User: The target is an Actinomycetes mannose-6-phosphate isomerase-like protein of the cupin superfamily: MDKLPVDRSEVERFTLGADELTVLATSAQTGGAIFAVEIRMPPGGGVPVLHRHAPGEVYHVLAGEFSFYIGDGVSGAVRRVVAGVGDVVPLAGQTPHTIRNEGTTDAVAFVVHSPGAPMEGFSRAAAALAAAAGGTPAIEDVPRPRPAARHRDARPVRRGRHTPGQCRTVTTTLPKRSPESR

The starting design is a 71-residue minibinder: MKILDLIFGGIIDIEEFKKALKELKKEFKEAGLSKEEFIDFINFLASYIPYEENPEEVLEAYKEFKKEEEK

In silico complex, binder last:
């Protein structure tokens, strides 16, 4: 049977931290150029530190929301961009970044890495270590955190409106005189 | 993986970092992964080390470990 289209019931899946990666295209399938996955990031997931690496990345959001923390690489300044369903976020190689799910439901994205080998090699080695350590299955052995009694200040947004793709627009609107409804 | 927990935990204790690297090497051997795969892994892993928040000793410990591995 031809393996195209990719048969999602037969692809590799594994966990990095709390996140599940489904391998949709290997580096070998694209001549080394691209490694592509679907990432499912539960609430609170993602890498908690800014990092930078040679591969560039593109996220196409399929469900939920992702918070992208993006550094300028020079001053230490970091901006926060929230992307929801249908949004696309490109990240050039060596851009300091991290991506988190700060919402209450799973966030899902199709993610491309180019060149493909660095992230693919890292991910596969991590999966092999997990298998050797006792065959821990991917994410399904870990209960998902429920959106527990998280207090989120709805107003802000209430605070607005986060404008996707913009610099961190924290809060507020200036405000004081005749505040409009939020 | 212990090494990821250490790196993601903020300030990195040098002795724990060195120990975690040795344990990772052992885990690679036990999983049947090659030395080349191990070197590539730790090269990519270094991208997560928060250099601005940790002393140069962490980077030096990583470089020394890597140098020894390449012998």
């Amino acid at each position: 049977m031809d393996k195209l289209p990719v048969d999602r019931s037969e692809v590799e899946r594994f966990t990095l931290g709390a996140d599940e990666l489904t391998v949709l295209a290997t580096s070998a399938q694209t001549g080394g150029a691209i490694f592509a996955v679907e990432i499912r990031m539960p609430p609170g997931g993602g890498v908690p530190v800014l990092h930078r690496h040679a591969p560039g990345e593109v996220y196409h959001v399929l469900a939920g929301e992702f918070s992208f923390y993006i550094g300028d690489g020079v001053s230490g300044a970091v901006r926060r961009v929230v992307a929801g369903v249908g949004d696309v976020v490109p990240l050039a190689g060596q851009t300091p970044h991290t991506i988190r799910n700060e919402g209450t439901t799973d966030a899902v994205a199709f993610v491309v890495h180019s060149p493909g080998a660095p992230m693919e090699g890292f991910s596969r080695a991590a999966a092999a270590l997990a298998a050797a350590a006792g065959g821990t299955p991917a994410i399904e052995d870990v209960p998902r955190p429920r959106p527990a009694a998280r207090h989120r200040d709805a107003r802000p947004v209430r605070r607005g409106r986060h404008t996707p793709g913009q610099c961190r627009t924290v809060t507020t609107t200036l405000p004081k005189r005749s505040p409009e409804s939020r | 993986m212990k090494i990821l927990d250490l790196i993601f935990g903020g300030i990195i204790d040098i002795e724990e970092f060195k120990k975690a690297l040795k344990e990772l090497k052992k885990e690679f051997k036990e999983a049947g992964l090659s030395k080349e795969e191990f070197i590539d892994f730790i090269n990519f892993l270094a991208s997560y080390i928060p250099y601005e928040e940790n002393p140069e000793e962490v980077l030096e410990a990583y470089k020394e470990f890597k140098k020894e591995e390449e012998k």

Where do they meet?

Advisor: The site combines a helical face of the target, including P118, M119, F122, A125, A126, A128 and L129, with a loop running from V47 to H53. Binder residues M1, F28, L33, F41 and L45 lie against the helical face, F8 and Y48 meet the loop, and F44 spans both. All structures and outcomes here are computed predictions, plausible but unverified by measurement.

User: Take the starting design as the incumbent, the best so far. Is the binder variant with L24K and E27G predicted to bind worse?

Advisor: Yes, far worse. Both residues sit in the binder's second helix and only graze target L129, and the variant cannot be placed reliably. Lysine puts a charge near a nonpolar patch and glycine can loosen a helix, so either could be responsible.

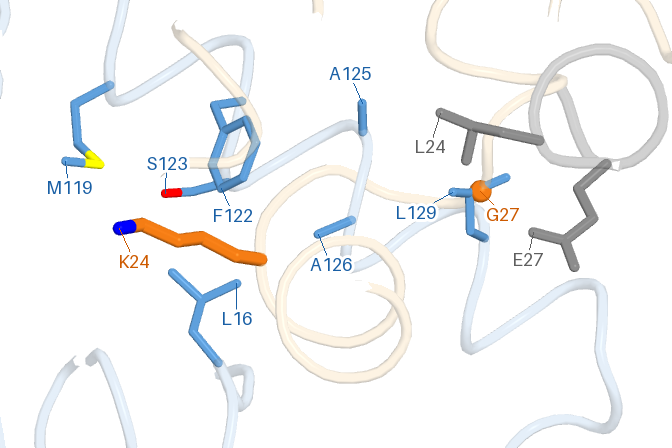
L24K and E27G near target F122, A125 and L129, with old side chains gray, new ones orange and target residues blue. In every panel, a dashed line is a polar contact in that particular model; a bond that most other predictions lack is treated as absent in the text.

User: Predict the consequence of F28M for target engagement.

Advisor: Probably much weaker engagement. From the second helix, F28 rests on target A125 and L129, whereas methionine leaves the binding position uncertain. A broad, rigid ring may cover that patch better than a flexible chain in this design.

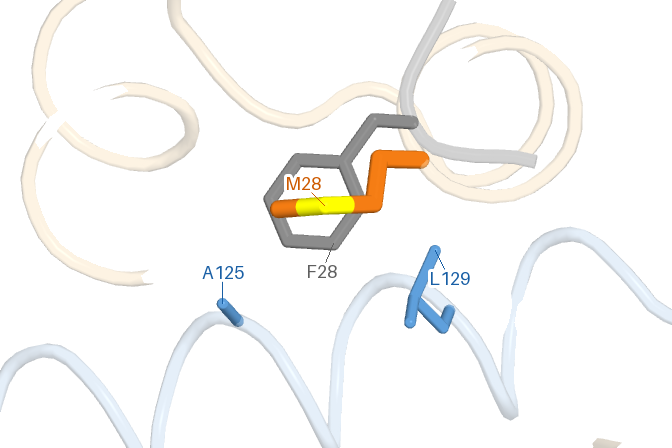
F28M beside target A125 and L129.

User: Does M1Q with S47M improve predicted binding?

Advisor: No, it makes it much worse, and no dependable complex emerges. M1 lies against target L129, while S47, in the third helix, skims target H51, R52 and H53. Glutamine may be too polar for the first spot, or methionine too bulky for the second.

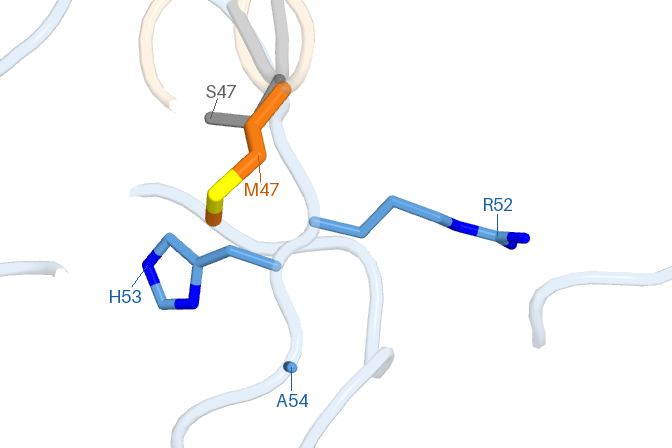
S47M near target R52, H53 and A54.

User: If we introduced L4W and F28W, should we expect the binder to improve?

Advisor: No, expect a decline. L4, in the first helix, has no lasting target contact, and F28 covers target A125 and L129. With both tryptophans, the placement becomes unreliable. Crowding is plausible, though neither change can be singled out.

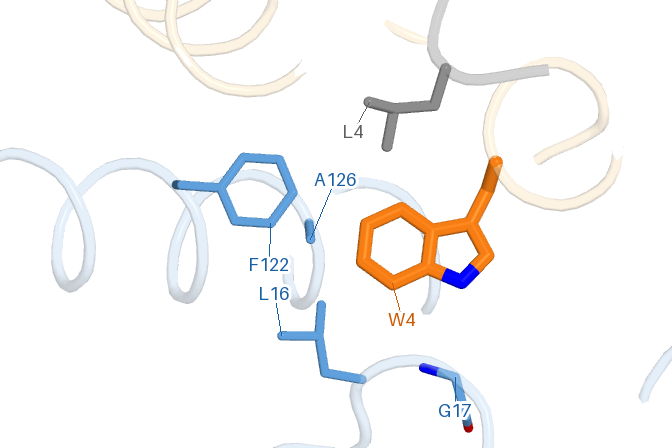
L4W with target L16, G17, F122 and A126.

User: Is it correct to say that M1R outperforms the incumbent in predicted binding?

Advisor: Incorrect; it underperforms badly. Methionine at the binder's tip touches target L129, and arginine yields no convincing arrangement. As with the glutamine variant, a polar group probably suits this leucine surface poorly.

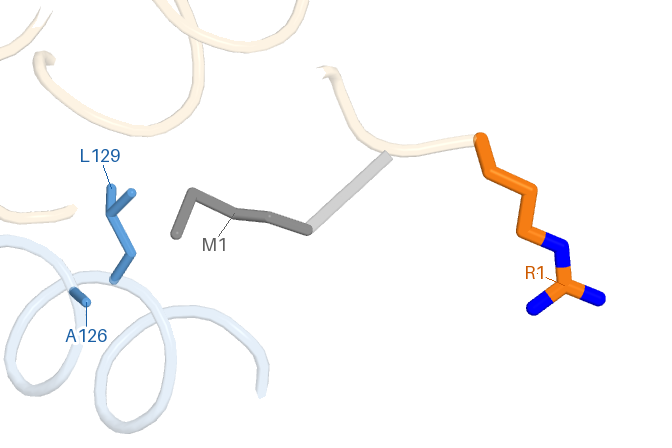
M1R near target A126 and L129.

User: What is the expected affinity change for Y48F?

Advisor: A predicted increase, so this becomes the incumbent. In the third helix, tyrosine sits against target V47 and H51. Phenylalanine keeps both and reaches target V49 as the binder shifts. Dropping the hydroxyl plausibly lets the ring settle among the valines without burying a polar group.

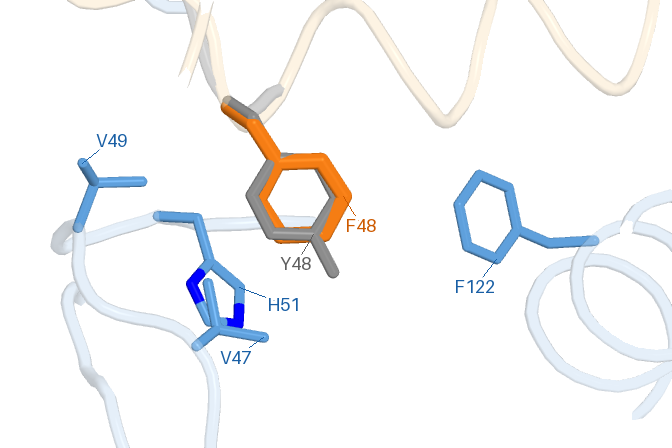
Y48F among target V47, V49, H51 and F122.

User: Is the variant with F48L and K66Q predicted to bind worse than the incumbent?

Advisor: Yes, much worse. Leucine retains target H51 but loses V47 and V49, and in the shifted complex binder F8 leaves target P48. Position 66, in the fourth helix, has no steady contact either way. The smaller leucine may underfill the loop site, but K66Q could contribute too.

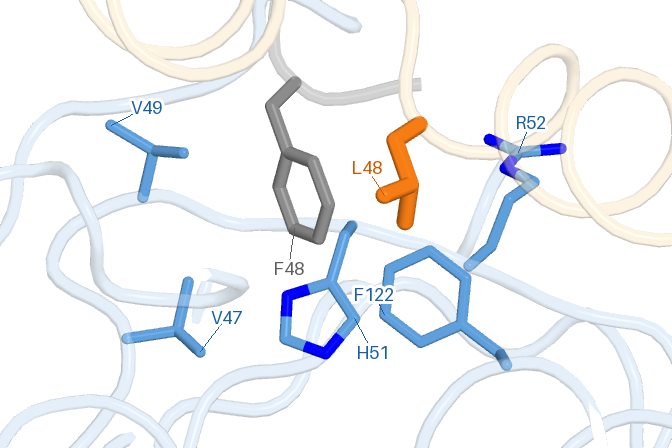
F48L with target V47, V49, H51, R52 and F122.

User: Predict the consequence of F28L and E53Y for target engagement.

Advisor: Probably far weaker engagement, with no trustworthy placement. F28L removes the ring that covers target A125 and L129, while E53 is a loop residue without a regular target partner. Losing the ring is the likelier cause, though the pair leaves that open.

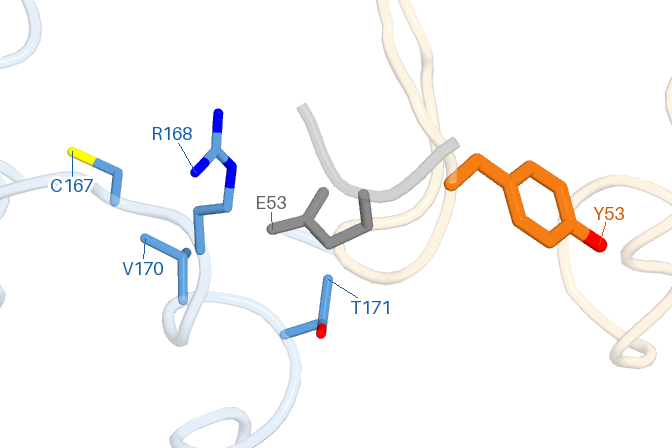
E53Y near target C167, R168, V170 and T171.

User: Does I7T improve predicted binding?

Advisor: No, it makes it far worse. I7, in the first helix, only brushes target V49, yet threonine leaves the complex poorly defined. So light a contact hardly explains this; isoleucine may support the binder's own fold.

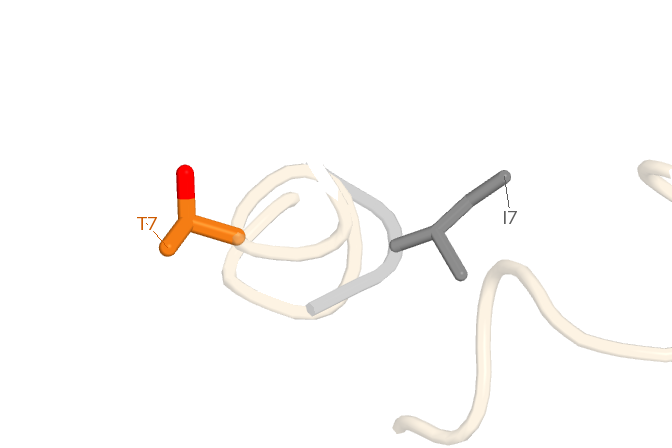
I7T, with no target residue close enough to draw.

User: If we introduced E27D and Y51F, should we expect the binder to improve?

Advisor: Yes, improvement is expected, and both changes join Y48F in the incumbent. Position 27 grazes target L129 before and after, and loop position 51 gains no steady partner. One change shortens an acidic side chain and the other removes a hydroxyl. The binder shifts, but the contacts do not explain the gain or show which change matters.

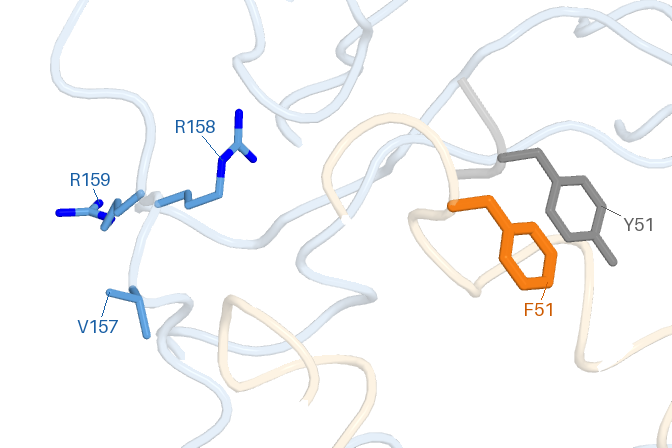
Y51F near target V157, R158 and R159.

User: Is it correct to say that F28M with F44H outperforms the incumbent in predicted binding?

Advisor: Incorrect; performance is on par, so the incumbent stays. M28 gives up target A125 and only skims L129. H44, in the third helix, keeps target H53, M119 and F122 but loses P118. As the binder moves, its L33 leaves target A128 and its L45 leaves F122, while its L24 gains L129 and its D27 gains A132 and A133. These new contacts may offset the losses. F28M alone fares far worse in the starting design, so its cost seems to depend on the surrounding sequence.

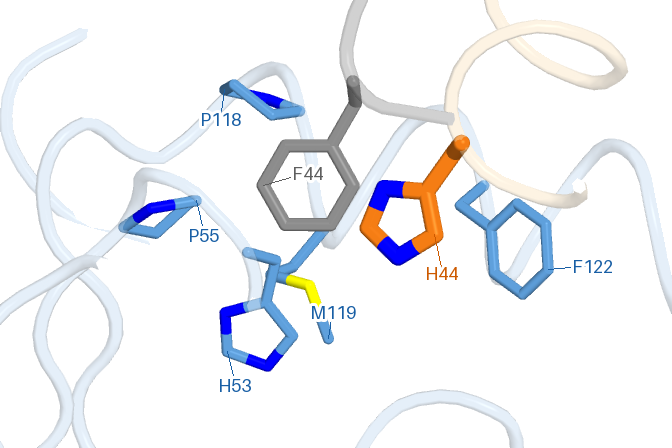
F44H with target H53, P55, P118, M119 and F122.

User: What is the expected affinity change for K66Y?

Advisor: A large predicted decrease. Neither lysine nor tyrosine holds a target contact from this spot in the fourth helix. The binder shifts, but the contacts offer no explanation. This also cautions against blaming F48L alone for the earlier decline alongside K66Q.

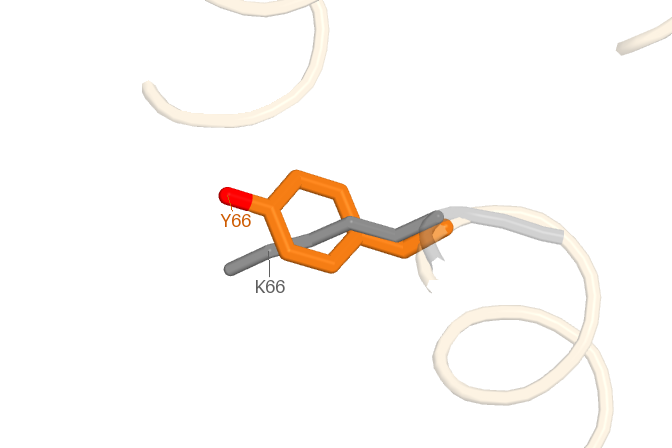
K66Y, with no target residue within drawing range.

User: Is the F28I variant predicted to bind worse than the incumbent?

Advisor: Yes, far worse. Isoleucine loses target A125 and scarcely reaches L129. Binder A31 and F41 move onto L129, while binder L33 comes off target A128. The ring probably fills this patch best, and here the rearrangement does not appear to compensate.

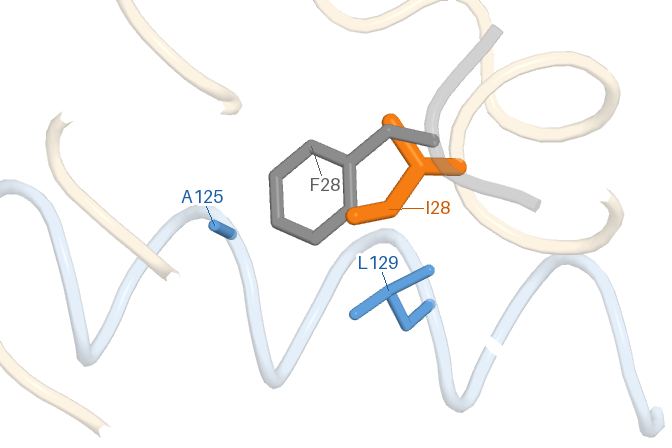
F28I beside target A125 and L129.

User: Predict the consequence of L45A for target engagement.

Advisor: Probably weaker engagement. Leucine in the third helix presses against target F122, whereas alanine makes only glancing contact and the binder shifts. A lone methyl group likely leaves too much of the target's ring uncovered.

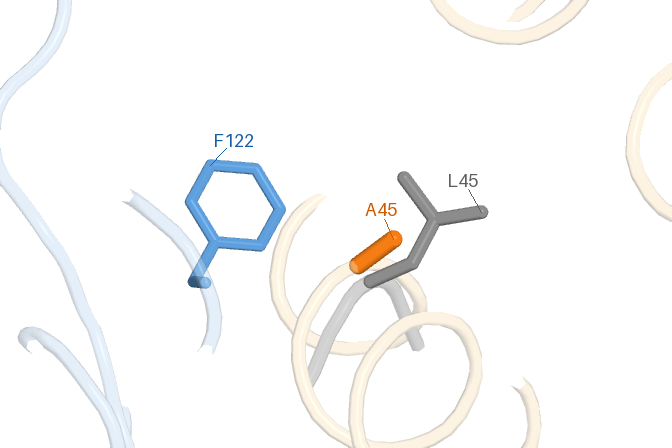
L45A beside target F122.

User: Does L33I improve predicted binding?

Advisor: No, it makes it much worse. From the loop between the second and third helices, leucine spans target A125, A128 and L129. Isoleucine keeps only A128 in a shifted complex. The two are equal in size, so branching closer to the backbone probably spoils the fit.

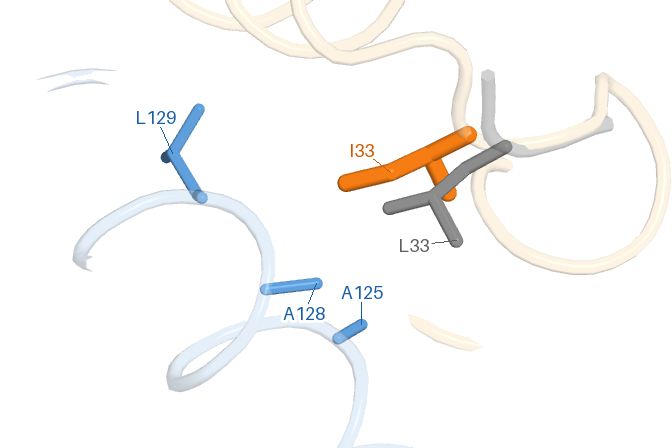
L33I with target A125, A128 and L129.

User: If we introduced S47G, should we expect the binder to improve?

Advisor: Yes, improvement is expected, and S47G enters the incumbent. Serine merely skims target L50 through H53. Glycine forms a backbone-to-backbone hydrogen bond with target R52, and binder F44 adds target P55 as the complex adjusts. Removing the side chain likely lets the backbones approach, which also fits the decline of the variant carrying bulky S47M.

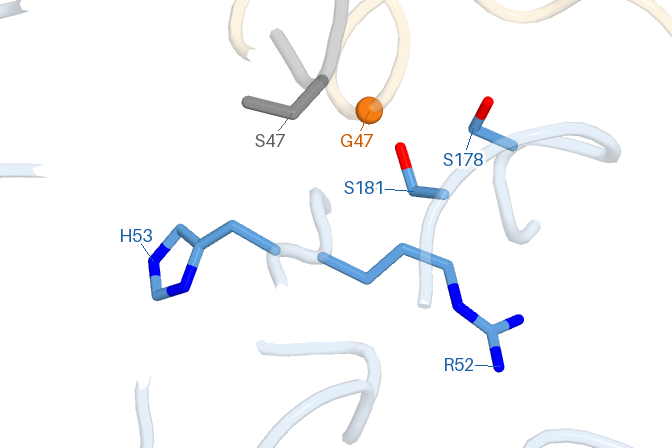
S47G with target R52, H53, S178 and S181.

User: Is it correct to say that A46E with P50V outperforms the incumbent in predicted binding?

Advisor: Incorrect; it is about level, and neither change is kept. A46, in the third helix, grazes target S178 and S181, but glutamate finds no steady partner. In the following loop, valine brushes target R52 where proline has no lasting contact. With the shift, binder M1 gains target A126, binder F48 regains target V49 and binder F51 meets target L50, while binder F44 loses target P55. The extra contacts bring no clear predicted benefit.

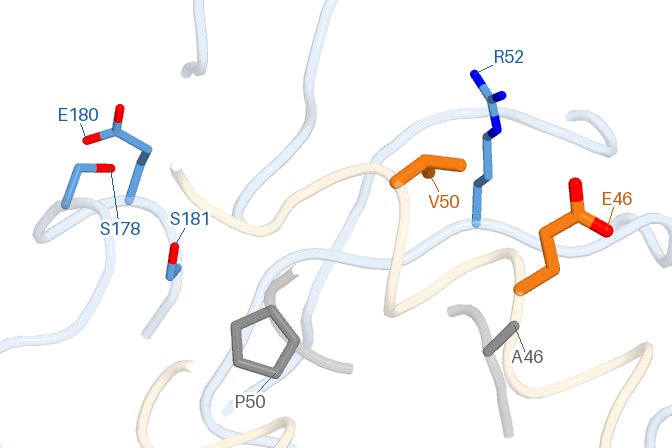
A46E and P50V near target R52, S178, E180 and S181.

User: Which design comes out best overall?

Advisor: The one carrying E27D, S47G, Y48F and Y51F: MKILDLIFGGIIDIEEFKKALKELKKDFKEAGLSKEEFIDFINFLAGFIPFEENPEEVLEAYKEFKKEEEK

It is predicted to bind far better than the starting design, with a confidently modelled interface. Binder L4 and F8 now also lie against target I139, and binder K63 forms a salt bridge with target E180, though no variant isolates what these contacts contribute.

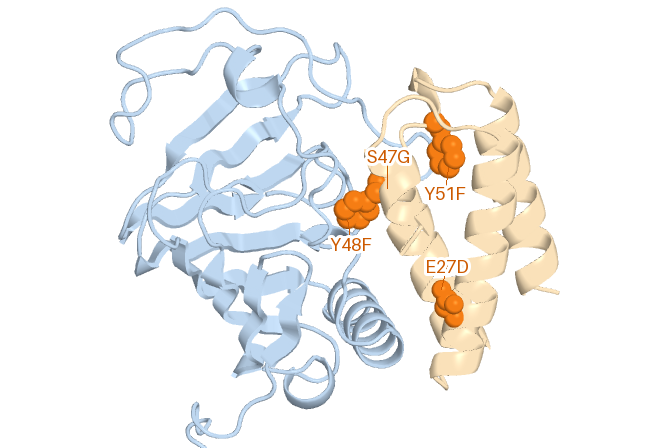
The whole final complex, with the target pale blue, the binder pale orange and side chains that differ from the start as orange spheres.

User: What does this target want from a binder?

Advisor: The predictions favor closely fitted nonpolar side chains on the target's helical face. Around target A125, A128 and L129, that means binder M1, F28 and L33. Around target F122, it means binder F41, F44 and a full-sized leucine at 45. F41 is never varied, and histidine at 44 is tolerated in one paired variant.

Along the target's V47 to H53 loop, they favor phenylalanine over tyrosine at binder position 48, and glycine at 47 for the backbone hydrogen bond to target R52. Binder F8, also never varied, covers target V47 to V49. D27 and F51 are favored as a pair, for unclear reasons.

The predictions argue against a polar or charged residue at binder position 1, isoleucine at 33, alanine at 45 and probably bulk at 47. Replacing F28 never helps and usually costs heavily. They also favor keeping I7 and K66, since a residue with little or no target contact is not necessarily free to change.